# Tuning a minibinder against a GIY-YIG nuclease family protein

The target, a GIY-YIG nuclease family protein from Actinomycetes: MRPSPVPAAAGVYGWHFKQTPHPNLDAGRLLYVGIAPRYMANRTSTQNLRKRVRYHYRGNAAGSTLRLTLGCLLGLVLRRVGSGKRMTFGMAGEATLTQWMADNARVCWIEQSEPWDLESRLISQLDLPLNLDQNRHHAFHSRL

The starting minibinder, 63 residues long: MSEKKEITNEEFIQFLKDYAQELAKEAREAGLEAEIEYTFYYDNLDGDDGPVEQNRLRLSISN

A model of the two together, with the target as the first chain:
């Protein structure tokens, strides 16, 4: 695994895209905000900016709501994994999404040891279409 | 008038800078040292395969 310039530290990050994933979403607009770690003092989790950002562009839809929403908007089809409730785009679909993100996705972050107040402030003030808890009011919500 | 706003990436970066400056000001008034670093990158995050990194902002506070 090659070294990432994203620090192995706590912070807040935001995603925007060179090419829009949907006609109603402008290129260059901040569409998703995330945090690492989500919970203070979770010593059983080693979650940090580096790991979380990497999972968004190399993981799967079951572990990344960003991947879930992007893939759906791009027309990828979710499928059930195993007998549980986990849904992914499958090997080919996830690979397609990973390539799309490599071509189009851009991320910015702030390294900050106590990121929870900042994340709360952003969530309260901004319309973030790809954050699932905010996208039910958008025209494309039924596709998710 | 409680409508949430849409912002560009450039406005997000400014939001982060303003937030960092607010915290640095509070820290310095409390007698602590504070430093803000801003770096702009163009490279893919994971070498040639990852998304393009744009900006890094770091706030450091110490006694």
């Amino acid at each position: 695994m090659r070294p990432s310039p994203v620090p192995a530290a706590a912070g807040v990050y935001g995603w925007h895209f060179k090419q829009t994933p949907h006609p109603n979403l402008d290129a260059g607009r901040l569409l998703y905000v995330g945090i690492a770690p989500r919970y203070m003092a979770n010593r059983t989790s080693t979650q940090n900016l580096r790991k979380r950002v990497r999972y968004h562009y190399r993981g799967n839809a079951a572990g990344s709501t960003l991947r879930l929403t992007l893939g759906c908007l791009l027309g990828l089809v979710l499928r059930r994994v195993g007998s549980g409730k986990r849904m992914t785009f499958g090997m080919a679909g996830e690979a397609t999404l990973t390539q799309w993100m490599a071509d189009n996705a851009r991320v910015c972050w702030i390294e900050q040891s106590e990121p929870w107040d900042l994340e709360s402030r952003l969530i309260s003030q901004l319309d973030l279409p790809l954050n699932l808890d905010q996208n039910r009011h958008h025209a494309f919500h039924s596709r998710l | 008038m409680s409508e949430k706003k849409e912002i560009t990436n450039e406005e997000f970066i400014q939001f982060l800078k303003d937030y960092a400056q607010e915290l640095a000001k509070e820290a310095r008034e409390a007698g602590l040292e504070a430093e803000i670093e801003y770096t702009f990158y163009y490279d893919n995050l994971d070498g040639d395969d990852g998304p393009v990194e744009q900006n890094r902002l770091r706030l450091s506070i110490s006694n």

The binder's first helix lay against target L30, C108, L118 and L122. A long binder loop crossed target R54, Y57 and R58, then led into a strand paired with target W109 and E111. All structures and effects described here were computed, and none was confirmed by experiment.

Each trial made substitutions in the template, meaning the best binder so far, and only those that improved on it were carried forward.

## The N-terminal segment

The first trial, K4→H, left predicted affinity about the same. Histidine kept lysine's hydrogen bond to the backbone of target I123 and its packing along S124 to D127. An added hydrogen bond to the target's S124 backbone brought no evident benefit, and K4 stayed.

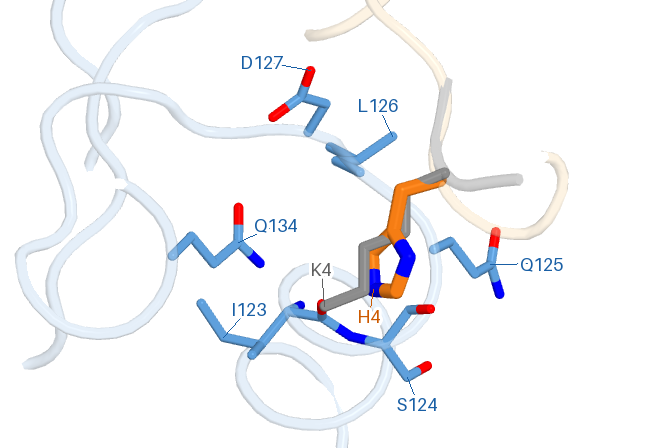
K4→H, with the old side chain in gray, the new one in orange and target residues, including I123 to D127, in blue. These views use one predicted model apiece and draw its polar contacts as dashes; a bond that most other predictions lack is treated as absent in the text.

## The long loop

G50→S was predicted to improve binding and entered the template. Glycine had only grazed target Y57 and A102, whereas serine rested against Y57. A small side chain may have filled space beside the ring while making the loop less flexible.

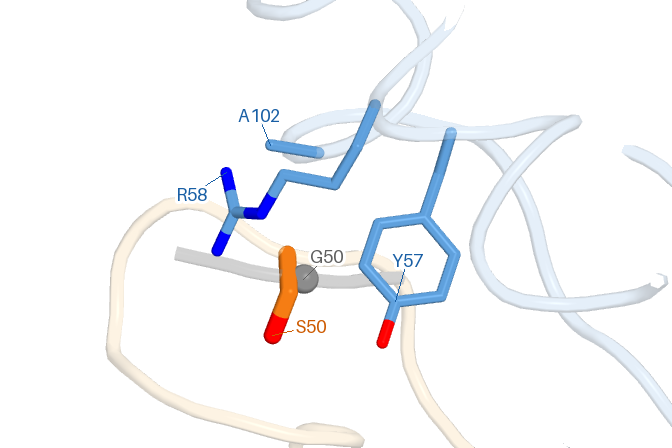
G50→S beside target Y57, R58 and A102.

With L45→A, predicted affinity decreased. Leucine had contacted target P5, Y57 and V107, but alanine merely brushed R2. Binder D46 also lost its hold on target R54 and Y57, suggesting that leucine's bulk helped position its neighbor.

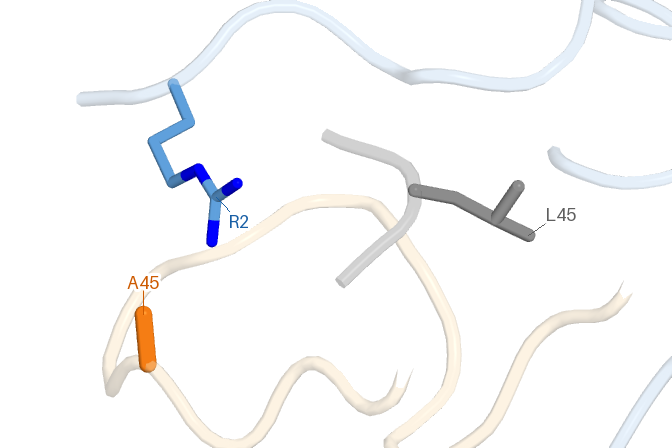
L45→A near target R2, with the old binder laid onto the new pose.

## The helix's polar edge

Predicted affinity increased with L23→K, which was carried forward. Leucine had scarcely reached target Q112, while lysine formed a salt bridge with target D117. That attraction apparently outweighed the cost of approaching the target's positively charged R121.

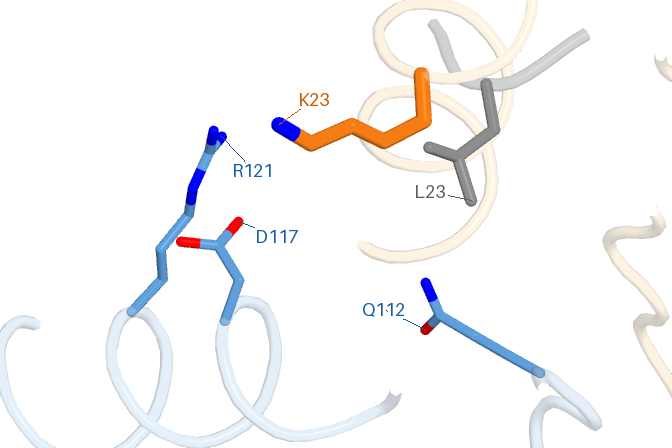
L23→K among target Q112, D117 and R121.

## The loops and the paired strand

Together, E6→D and L45→A were predicted to impair binding. Aspartate preserved the salt bridge to target R29 and avoided the nearby negative charges of D26 and D127. Alanine traded target Y57 and V107 for R2, and binder D46 lost contact with target Y57 and R58. The earlier alanine trial made position 45 the likelier cause, although E6→D was never tested alone.

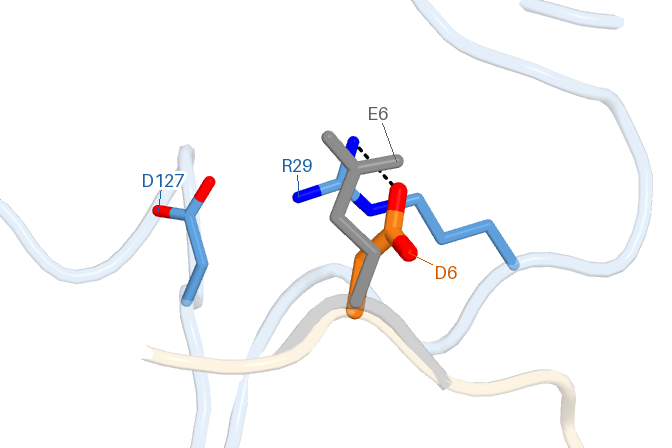
E6→D beside target R29 and D127.

L57→V decreased predicted affinity. Both residues made backbone hydrogen bonds to target W109 and E111 and lay against I110, so the local contacts did not explain the result. Elsewhere, binder L16 lost contact with target L118, possibly reflecting altered packing between strand and helix.

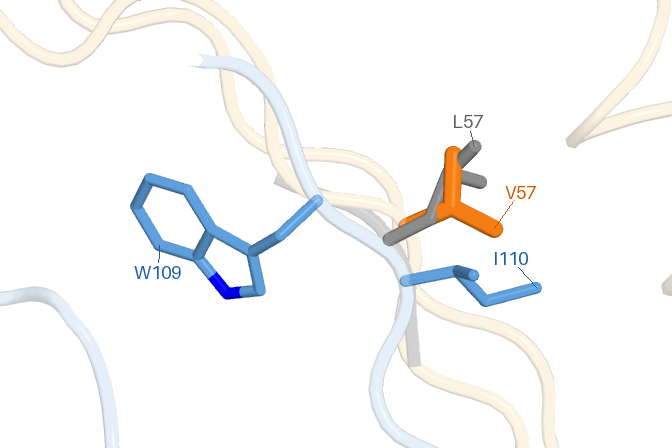
L57→V beside target W109 and I110.

Q54→V made little difference to predicted affinity and was not kept. Valine gave up glutamine's hydrogen bond to target H16, gained packing against R106 and preserved the backbone pairing with V107. The H16 bond therefore seemed replaceable in this template.

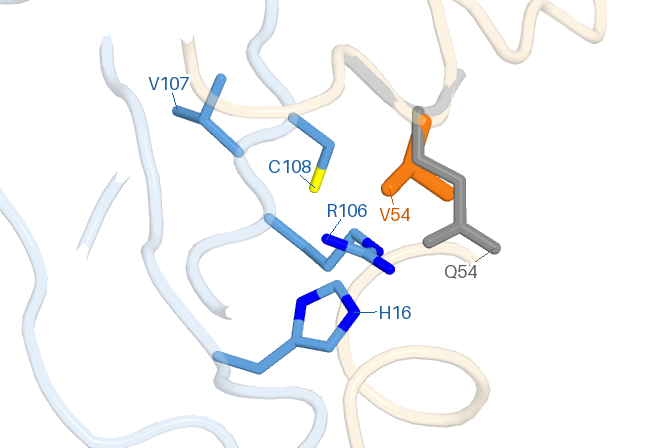
Q54→V among target H16, R106, V107 and C108.

Combining L45→P with Q54→V was predicted to impair binding. Proline exchanged leucine's contacts with target Y57 and V107 for a backbone hydrogen bond to S4. Valine now lay against target W109 without pairing to V107, and binder P51 left target W15 and Y57. Since Q54→V alone had been tolerated, proline probably drove the disruption.

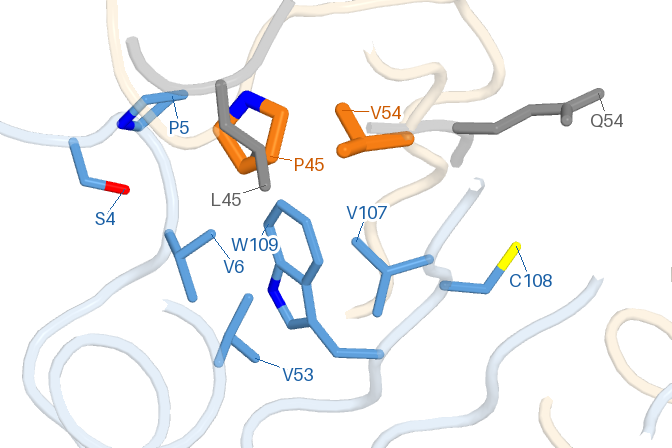
L45→P and Q54→V with target residues including S4, P5, V107 and W109.

Predicted affinity decreased sharply with L59→R. Leucine's backbone had bonded to that of target E111, whereas arginine found no stable partner. The binder shifted on the target, and its long loop lost contacts with target W15 and Y57. A long, charged side chain may have been incompatible with the way this strand sat.

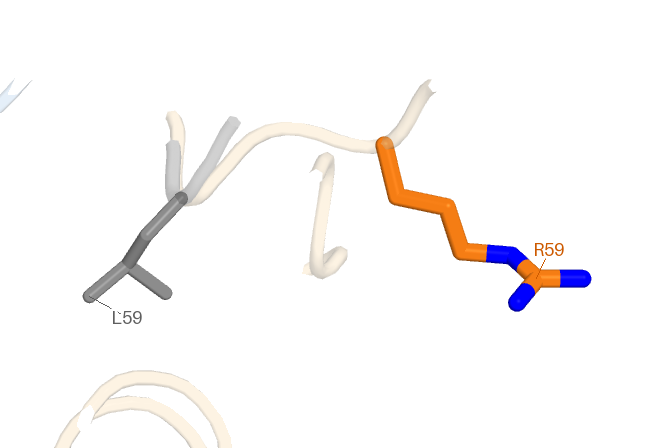
L59→R, with the old binder laid onto the new pose and no target residue close enough to draw.

In the long loop, D46→I was predicted to impair binding. Aspartate had formed salt bridges with target R54 and R58 and a hydrogen bond with Y57. Isoleucine, which has neither charge nor a polar side chain, made only glancing contacts. Binder L45 also lost its packing, and binder V52 its backbone bond to target A105.

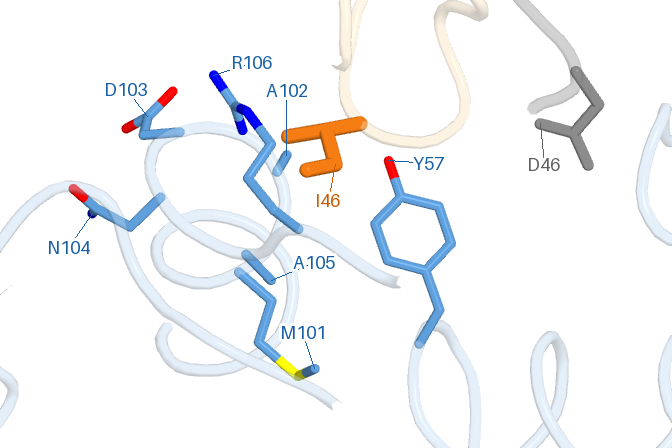
D46→I near target Y57 and M101 to R106, with the old binder laid onto the new pose.

## The helix's hydrophobic face

F12→W caused a large decrease in predicted affinity. Phenylalanine had nestled among target G14, L30, C108 and L122, and tryptophan reached V12 and V33 as well but lost C108. Binder F15 and L16 lost contact with target Q125 and L118, respectively. The larger ring probably kept the helix from seating as before.

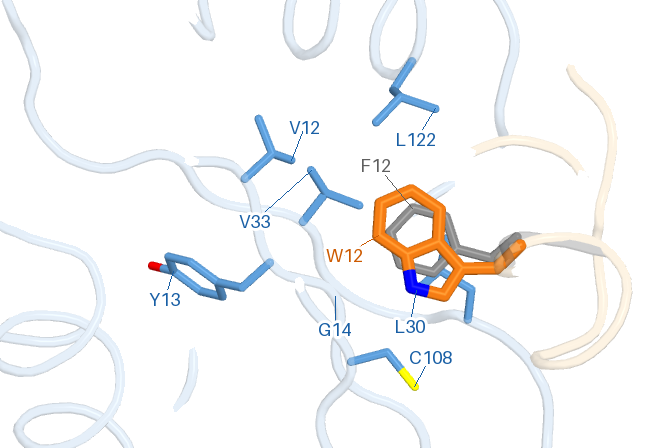
F12→W among target V12, G14, L30, V33, C108 and L122.

## Loop and strand contacts around the helix

P51→K was predicted to impair binding. Proline had fitted against target W15, Y57, M101 and A105, a largely nonpolar patch, while lysine made no lasting contact. Binder D46 and S50 lost interactions with target Y57 too, as though the rigid ring had organized the surrounding loop.

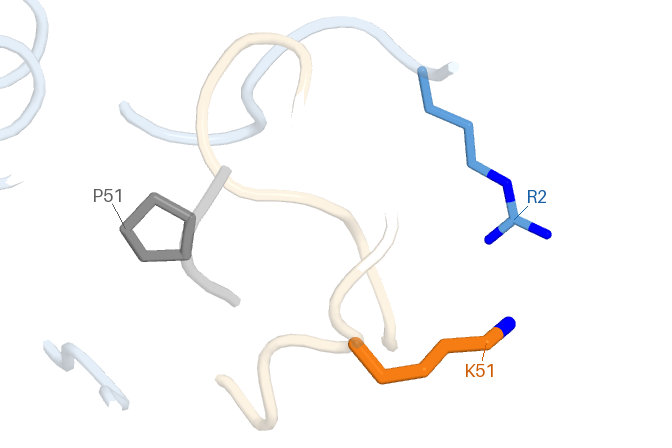
P51→K near target R2, with the old binder laid onto the new pose.

Predicted affinity was essentially unchanged by E6→K, so glutamate stayed. The charge reversal replaced a salt bridge to target R29 with a like-charge encounter, but removed the repulsion from target D26 and D127 and added packing against D127. These effects may have cancelled on this mixed-charge surface.

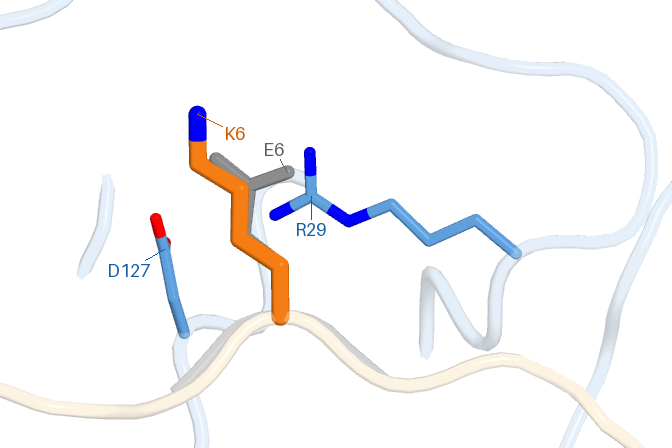
E6→K beside target R29 and D127.

With P51→Q, predicted affinity decreased. Glutamine left proline's patch and only skimmed target R106. Binder S50 parted from target Y57, and binder V52 lost its backbone bond to target A105. As both lysine and neutral glutamine fared poorly, losing proline's shape was a likelier explanation than charge.

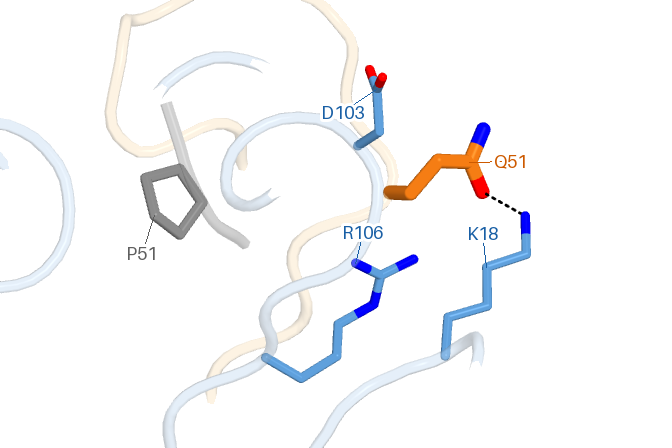
P51→Q near target K18, D103 and R106, with the old binder laid onto the new pose.

The binder substitutions D43→F and R58→K together increased predicted affinity, and both joined the template. Position 43 had no persistent target contact before or after. Lysine kept arginine's packing against target E111 and added a salt bridge to it. That bridge was a plausible contributor, but neither substitution was tested alone, so the gain could be assigned only to the pair.

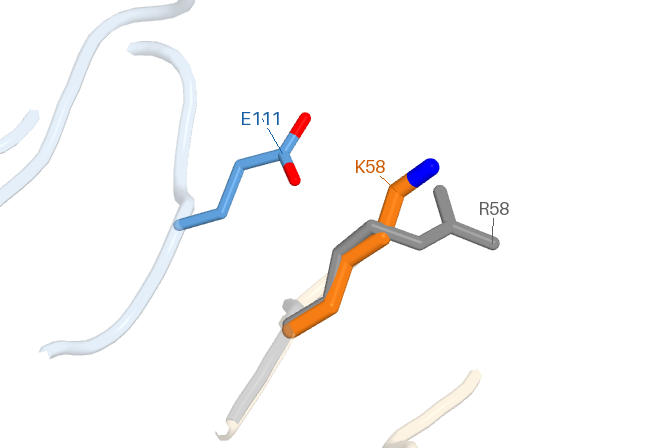
Binder R58→K beside target E111.

Q54→T was predicted to impair binding severely. Glutamine had bonded to target H16, touched C108 and paired backbone to backbone with V107. Threonine still made a hydrogen bond to the V107 backbone, but lost the pairing and lay against target W109. Binder L45, D46 and P51 also lost packing. Similarly shaped valine had been tolerated in the previous template without the H16 bond, so a displaced loop seemed a better explanation than branching or that bond alone.

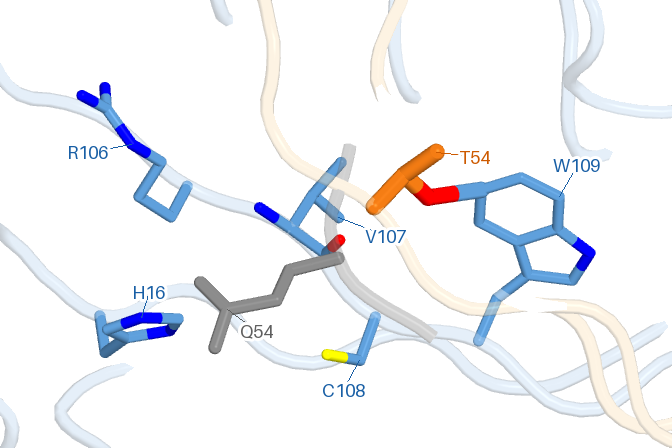
Q54→T among target H16 and R106 to W109.

For N55→H, predicted affinity decreased steeply. Histidine kept asparagine's contact with target C108 and even added a backbone hydrogen bond to W109. However, binder L45 lost target V107, and binder D46 lost its bonds to target R54 and Y57. The cost may have come from rearranging the loop around a bulkier residue.

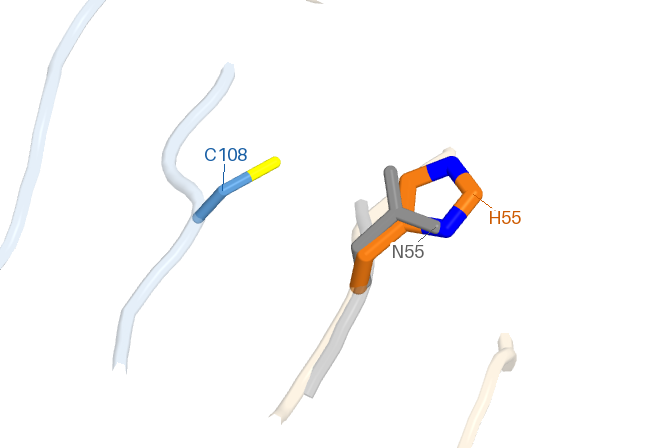
N55→H beside target C108.

## The whole interface

The best design overall: MSEKKEITNEEFIQFLKDYAQEKAKEAREAGLEAEIEYTFYYFNLDGDDSPVEQNRLKLSISN

It carried G50→S, L23→K, D43→F and R58→K. Its predicted affinity was far higher than that of the starting binder, and its interface was modelled with confidence.

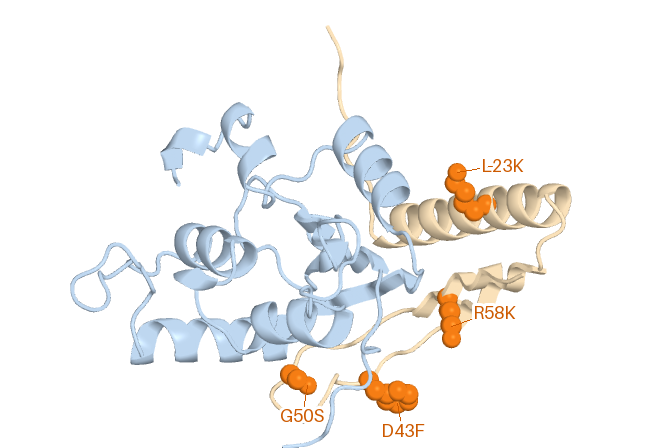
The final complex, with the target in pale blue, the binder in pale orange and side chains that differ from the start as orange spheres.

On the binder's helix, the predictions favored phenylalanine at position 12 for the hydrophobic pocket and a positive side chain at 23 facing target D117. In the long loop, they favored leucine's nonpolar bulk at 45, aspartate at 46 for target R54 and R58, and serine at 50 and proline at 51 against target Y57. Position 54 suited residues that preserved backbone pairing with target V107, and 55 suited asparagine. Along the strand, they favored leucines at 57 and 59, plus lysine at 58 in combination with phenylalanine at loop position 43. Positions 4 and 6 tolerated the single substitutions tried.

The predictions argued against a larger ring at binder position 12, alanine or proline at 45, a nonpolar residue at 46 and long polar side chains at 51, as well as threonine at 54, histidine at 55, valine at 57 and arginine at 59. They generally favored keeping the helix, loop and strand seated together over gaining a local contact at their expense.